Minibinder design against a clostridial GNAT family N-acetyltransferase

Target, a GNAT family N-acetyltransferase from Clostridia: MALSLQKSEKHITTVDDIPIGVISLENRGEGNYYLGCLCLIPEYQHRGLGTGAFKYALEYYSDWRTITLVTPEDKTEDINFYTKKCGFCINGSEMDGNVKVVKFILQRDI

Starting binder: SLGLINIENMSIDEFIARVKEARDRVEGRPEIREALSSLLEVLERAMLHGDGDDVADILTETFRRRAA

This is the structural model for those sequences.
């Protein structure tokens, strides 16, 4: 039985070498990744850069087959971003302690 | 152009230098220069208190707070 390494790599997102945010993906094996963080400073929000950073990271992790994440159910803007800009589908909900979170999945079709 | 910098093993001194260089290059965008100056203040405080060895955690929390 081979030991599977789970690795969460954090990267600073840059535009022209200016640090504007952070993205992290946790490798859960077999092309399955968990999106732990995708954050931009406010000055760079609402310019398509969040979508761009996400898609750039998928090219970096080119073996990806699924991406998953969770977000608190009251974060409507984030829910809309993941479903409308990044192509995620809602995949249920669960409790994370006292907080209800919405589950998301993006499956690679090609 | 977009890019990614892996920060899991980067020293805080190295990252501070990169932020300072980026701030010096920012022209006509005082809000970005101020954001970078605020980031530097956090990083320099962390270095003085001796907890700067975990740059990735400091940066992640800083950006999460500012993204809210």
């Amino acid at each position: 039985m081979a030991l599977s390494l789970q690795k969460s790599e954090k990267h600073i997102t840059t535009v022209d070498d200016i640090p504007i945010g952070v993205i992290s993906l946790e490798n859960r094996g077999e092309g399955n990744y968990y999106l732990g963080c995708l954050c931009l400073i406010p000055e760079y929000q609402h310019r398509g850069l969040g979508t761009g950073a996400f898609k750039y990271a998928l090219e970096y992790y080119s073996d990806w087959r699924t991406i998953t994440l969770v977000t608190p159910e009251d974060k409507t803007e984030d829910i809309n971003f993941y479903t409308k800009k990044c192509g995620f589908c809602i995949n249920g909900s669960e409790m994370d302690g006292n907080v209800k979170v919405v589950k998301f999945i993006l499956q690679r079709d090609i | 152009s977009l890019g990614l910098i892996n920060i899991e093993n980067m020293s805080i001194d190295e990252f501070i230098a990169r932020v300072k260089e980026a701030r010096d290059r920012v022209e006509g965008r005082p809000e970005i220069r101020e954001a970078l100056s605020s980031l530097l203040e956090v990083l320099e405080r962390a270095m003085l208190h001796g907890d700067g060895d975990d740059v990735a955690d400091i940066l992640t929390e800083t950006f999460r707070r500012r993204a809210a």

All structures and outcomes here are computed predictions, not laboratory measurements.

The first mutant combined A35->V and H49->L in the binder's second helix. A35 had only grazed target I41 and E43, and H49 had no steady contact. The mutant was predicted to bind more strongly than the start and became the working design. V35 packed against target I41, while L49 made no lasting contact. Valine's extra hydrophobic bulk may have helped, though the edits were not tested separately.

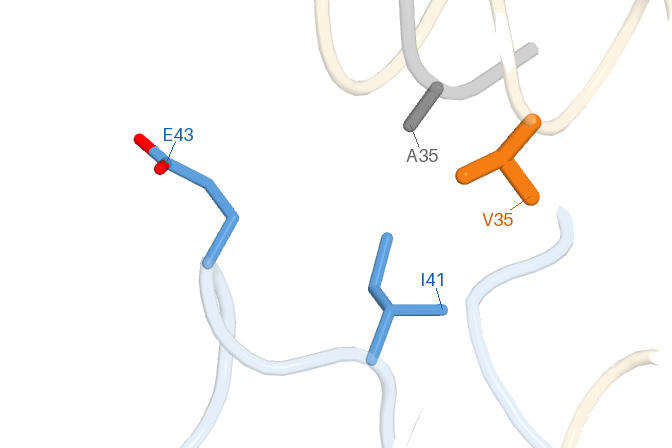
A35->V beside target I41 and E43, with the old side chain gray, the new one orange and target residues blue. In every panel, a dashed line is a polar contact in that particular model; some don't hold up in repeat predictions, and the text doesn't count them.

I5->E changed a binder strand residue that made a backbone hydrogen bond with target I12 and packed against target T14. It was expected to weaken binding and was dropped. The mutant had no reliable modelled pose. Glutamate probably made a poor substitute for a hydrophobic side chain that also favors strands.

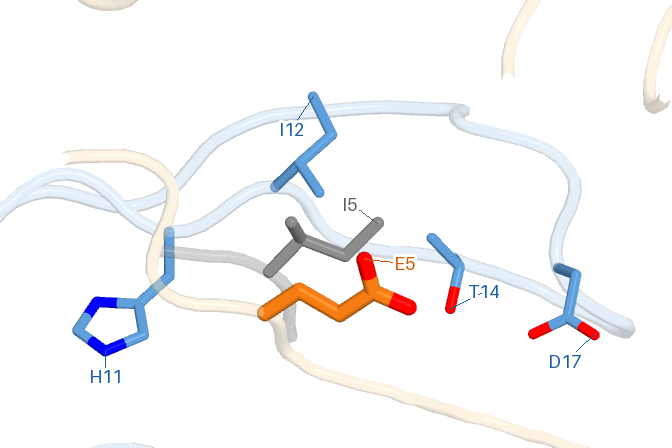
I5->E with target H11, I12, T14 and D17.

I7->P came with T62->V. Binder I7, in a loop, had touched target K10 and I12 and hydrogen-bonded backbone to backbone with K10; T62, in the third helix, had no steady contact. Versus the working design, predicted binding was about equal, and neither edit was kept. P7 still touched target I12 but lost K10, consistent with proline's missing amide hydrogen. V62 stayed off the target. The K10 contacts may have been dispensable, or their loss offset.

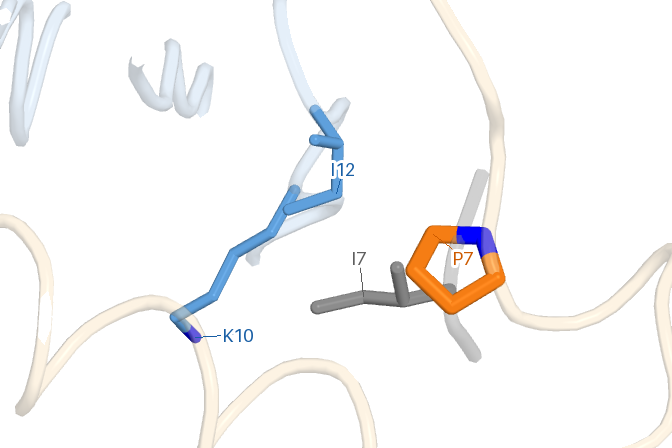
I7->P with target K10 and I12.

F15->M and L59->K replaced residues in the binder's first and third helices that both packed on target I12. The computation predicted much weaker binding, and both were discarded. No dependable pose emerged. Burying lysine's charge against I12 was a plausible cause, but so was losing the aromatic ring.

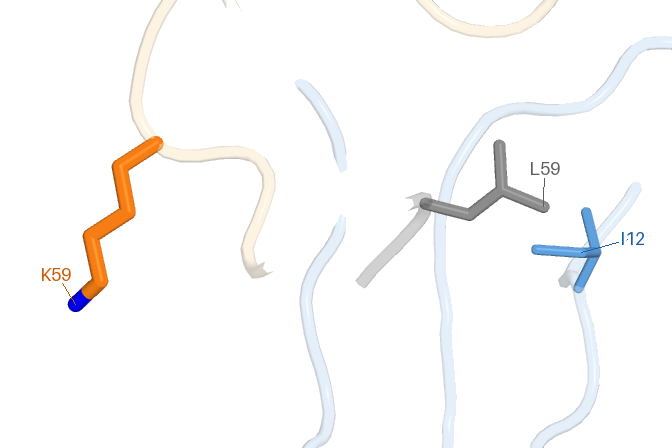
L59->K near target I12, with the mutant laid onto the earlier design's pose.

R18->F was paired with F63->I. Binder R18, in the first helix, had formed a salt bridge with target D17, and F63, in the third, had lain against target I12, P19, I20, G21, V22 and I41. This mutant was predicted to bind more strongly and became the working design. F18 packed on target T14, D17 and P19, and I63 on target G21, L40 and I41. Binder F15 also reached target P19, and binder D54 gained a salt bridge to target K10. Broader nonpolar packing around P19 may have outweighed the lost bridge to D17, though either edit could have driven the gain.

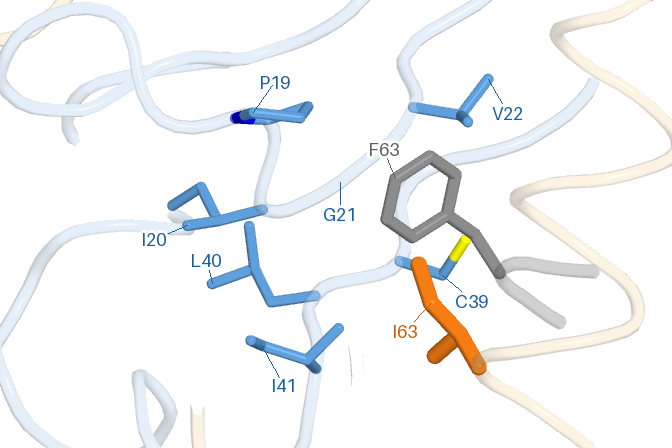
F63->I with target P19, I20, G21, V22, C39, L40 and I41.

I5->V shortened the binder strand side chain resting on target T14. It was expected to weaken binding greatly and was not kept. The backbone bond to target I12 survived, but the T14 packing disappeared. Binder F18 also left target T14 and D17, and binder F15 left target P19. Isoleucine's extra carbon seemed to support this whole cluster.

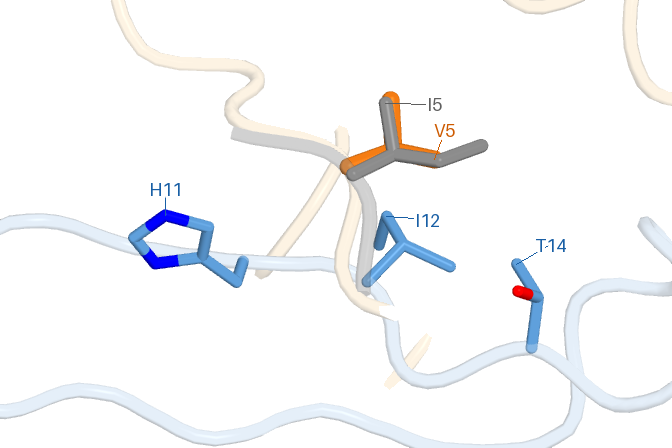
I5->V with target H11, I12 and T14.

S1->H altered the binder's N-terminal residue, which hydrogen-bonded to target D16 through its backbone. Versus the working design, predicted binding was worse, so serine stayed. H1 made the same bonds, leaving the decline unexplained by the contacts.

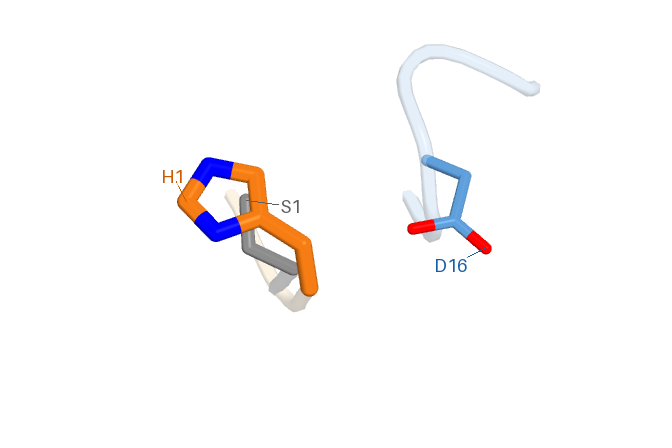
S1->H with target D16.

L2->M and D54->N were made together. L2, on the binder's strand, had packed against target G52, and D54, in a loop, had paired with target K10. The computation predicted a large loss of binding, and both were dropped. M2 moved onto target V15, A53 and Y56, while N54 had no steady contact and binder F15 lost target P19. Removing the charge facing K10 was a likely cost, though the methionine could also have contributed.

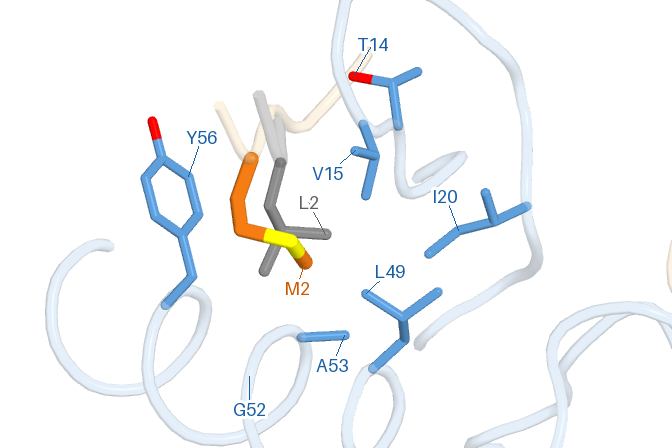
L2->M with target T14, V15, I20, L49, G52, A53 and Y56.

T60->W enlarged a residue in the binder's third helix that packed on target C39. The mutant was predicted to bind far less strongly and was set aside. It could not be placed on the target with confidence. Tryptophan probably did not fit a spot suited to threonine's compact shape.

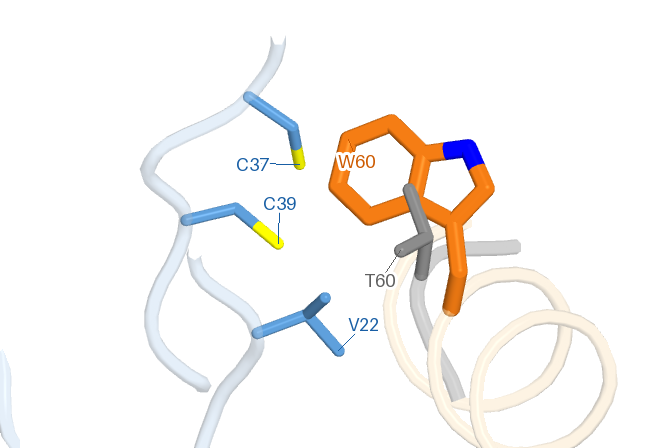
T60->W with target V22, C37 and C39.

I5->P was combined with L59->I. Binder I5 had held target I12 and T14, and L59 had packed against target I12, G21 and V22. The pair was expected to weaken binding sharply, and neither was kept. No trustworthy pose was found. Proline cannot donate a backbone hydrogen bond and probably disrupted the strand pairing, but the effect of isoleucine at 59 could not be separated.

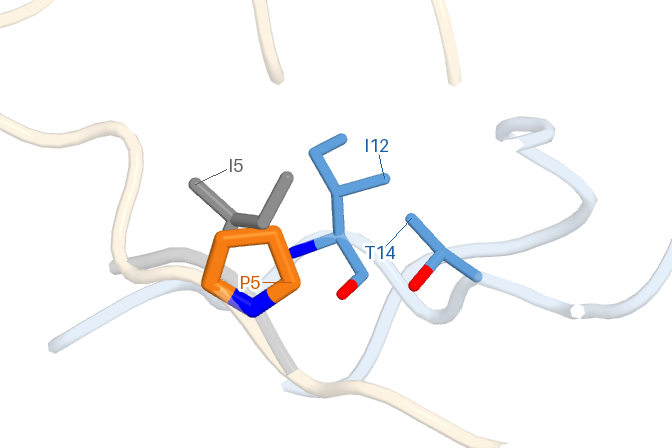
I5->P with target I12 and T14.

T60->N put an amide side chain at the binder's contact with target C39. Versus the working design, predicted binding was far worse, and threonine was retained. N60 only brushed target V22, C37 and C39, while binder F15 and F18 lost target P19 and T14, respectively. Taken with the tryptophan mutant, this suggested that the site needed threonine's small branched shape, including its methyl group.

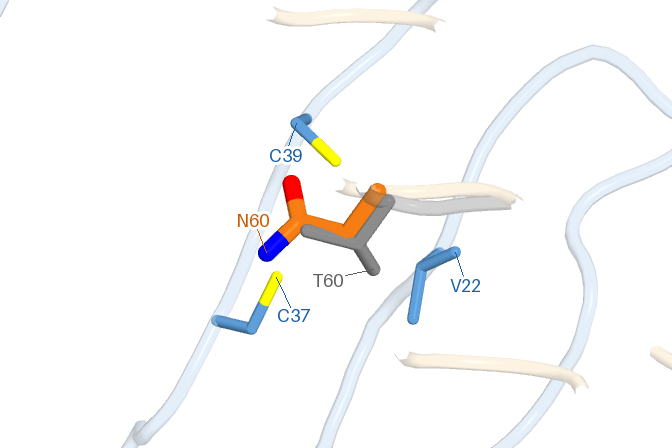
T60->N with target V22, C37 and C39.

D54->E lengthened the binder loop residue that formed a salt bridge with target K10. The computation predicted much weaker binding, so aspartate stayed. E54 kept the bridge, although binder V35 lost target I41. The contacts did little to explain so large a drop; charge alone was apparently not enough, and aspartate's shorter reach may have mattered.

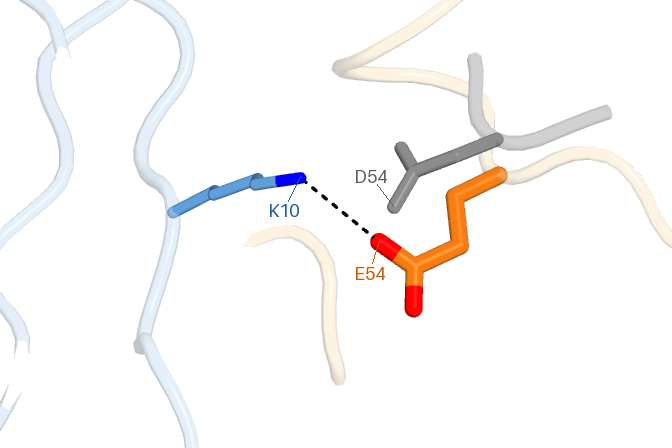
D54->E with target K10.

I63->L swapped isomers where the binder's third helix packed on target G21, L40 and I41. The mutant was predicted to bind far less strongly and was discarded. Its pose was uncertain. Since the two side chains are similar in size and hydrophobicity, the position of the branch probably mattered.

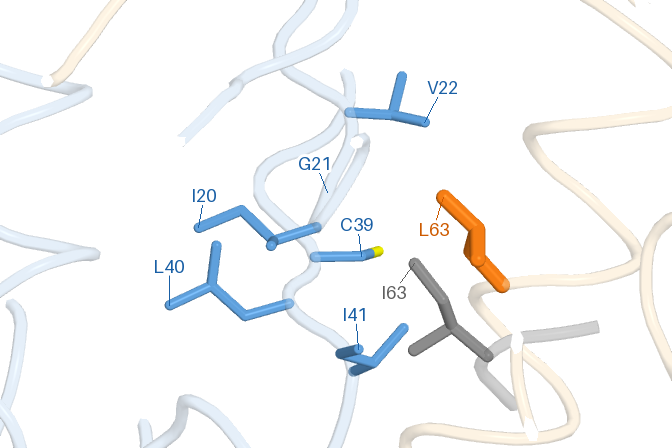
I63->L with target I20, G21, V22, C39, L40 and I41.

N6->T accompanied A67->M. Binder N6, on the strand, had packed against target H11, and A67, in the third helix, had barely reached target P42. The pair was expected to weaken binding and was dropped. T6 kept the packing and added a hydrogen bond to H11, and M67 packed on P42. These added contacts did not account for the decline, and neither edit could be singled out.

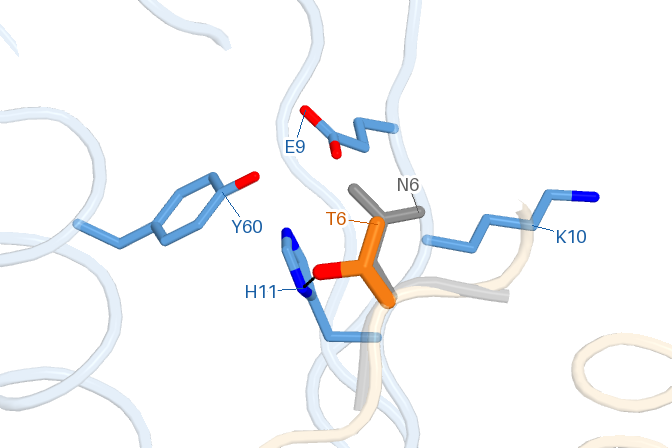
N6->T with target E9, K10, H11 and Y60.

G3->K added a side chain to a binder strand residue whose backbone hydrogen-bonded to target T14. Versus the working design, predicted binding was better, and the edit was carried forward. K3 kept those bonds and made no new contact itself, but binder L2 and L4 gained packing on target L49 and A53, respectively. Replacing flexible glycine may have steadied the strand and seated its neighbors better.

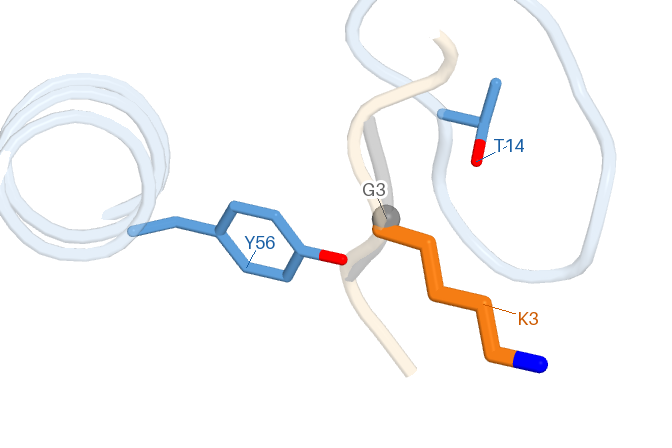
G3->K with target T14 and Y56.

R66->H changed a residue in the binder's third helix that packed on target P42 and formed a salt bridge with target E43. The computation predicted stronger binding, and this mutant became the working design. H66 stayed on P42 and hydrogen-bonded to E43 instead. Binder A67 settled onto target P42 and binder R29 hydrogen-bonded to target Y44, while binder L2 and I63 lost target L49 and C39, respectively. The compact ring may have let the helix end sit closer.

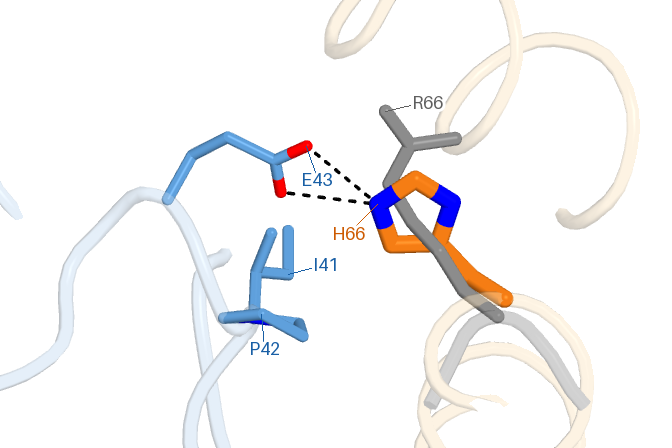
R66->H with target I41, P42 and E43.

The best design overall carried G3->K, R18->F, A35->V, H49->L, F63->I and R66->H. It had a confidently modelled interface and was predicted to bind far better than the start.

Final binder: SLKLINIENMSIDEFIAFVKEARDRVEGRPEIREVLSSLLEVLERAMLLGDGDDVADILTETIRRHAA

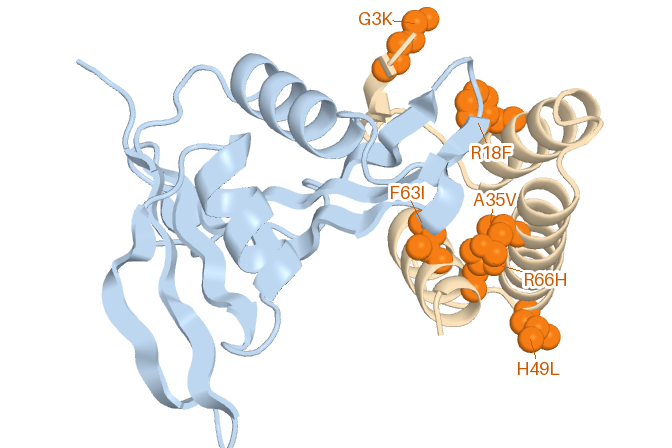
The whole final complex, with the target pale blue, the binder pale orange and side chains that differ from the start as orange spheres.

The predictions favored a binder strand paired with the target's backbone from K10 to D16. They preferred serine to histidine at binder position 1, lysine to glycine at 3, and isoleucine at 5 against target T14, with L4 packed toward target A53, Y56 and A57. Hydrophobic binder residues covered the neighboring target surface: F15 and L59 on I12, F15 and F18 on P19, and V35 and I63 on I41. Binder position 60 favored threonine against target C39, 54 aspartate opposite target K10, and 66 histidine beside target P42 and E43.

The predictions argued against glutamate at binder position 5 and tryptophan or asparagine at 60, and, less firmly because those edits came in pairs, against proline at 5 and lysine at 59. Conservative swaps also called for caution: I5->V, D54->E and I63->L each caused a large predicted loss of binding.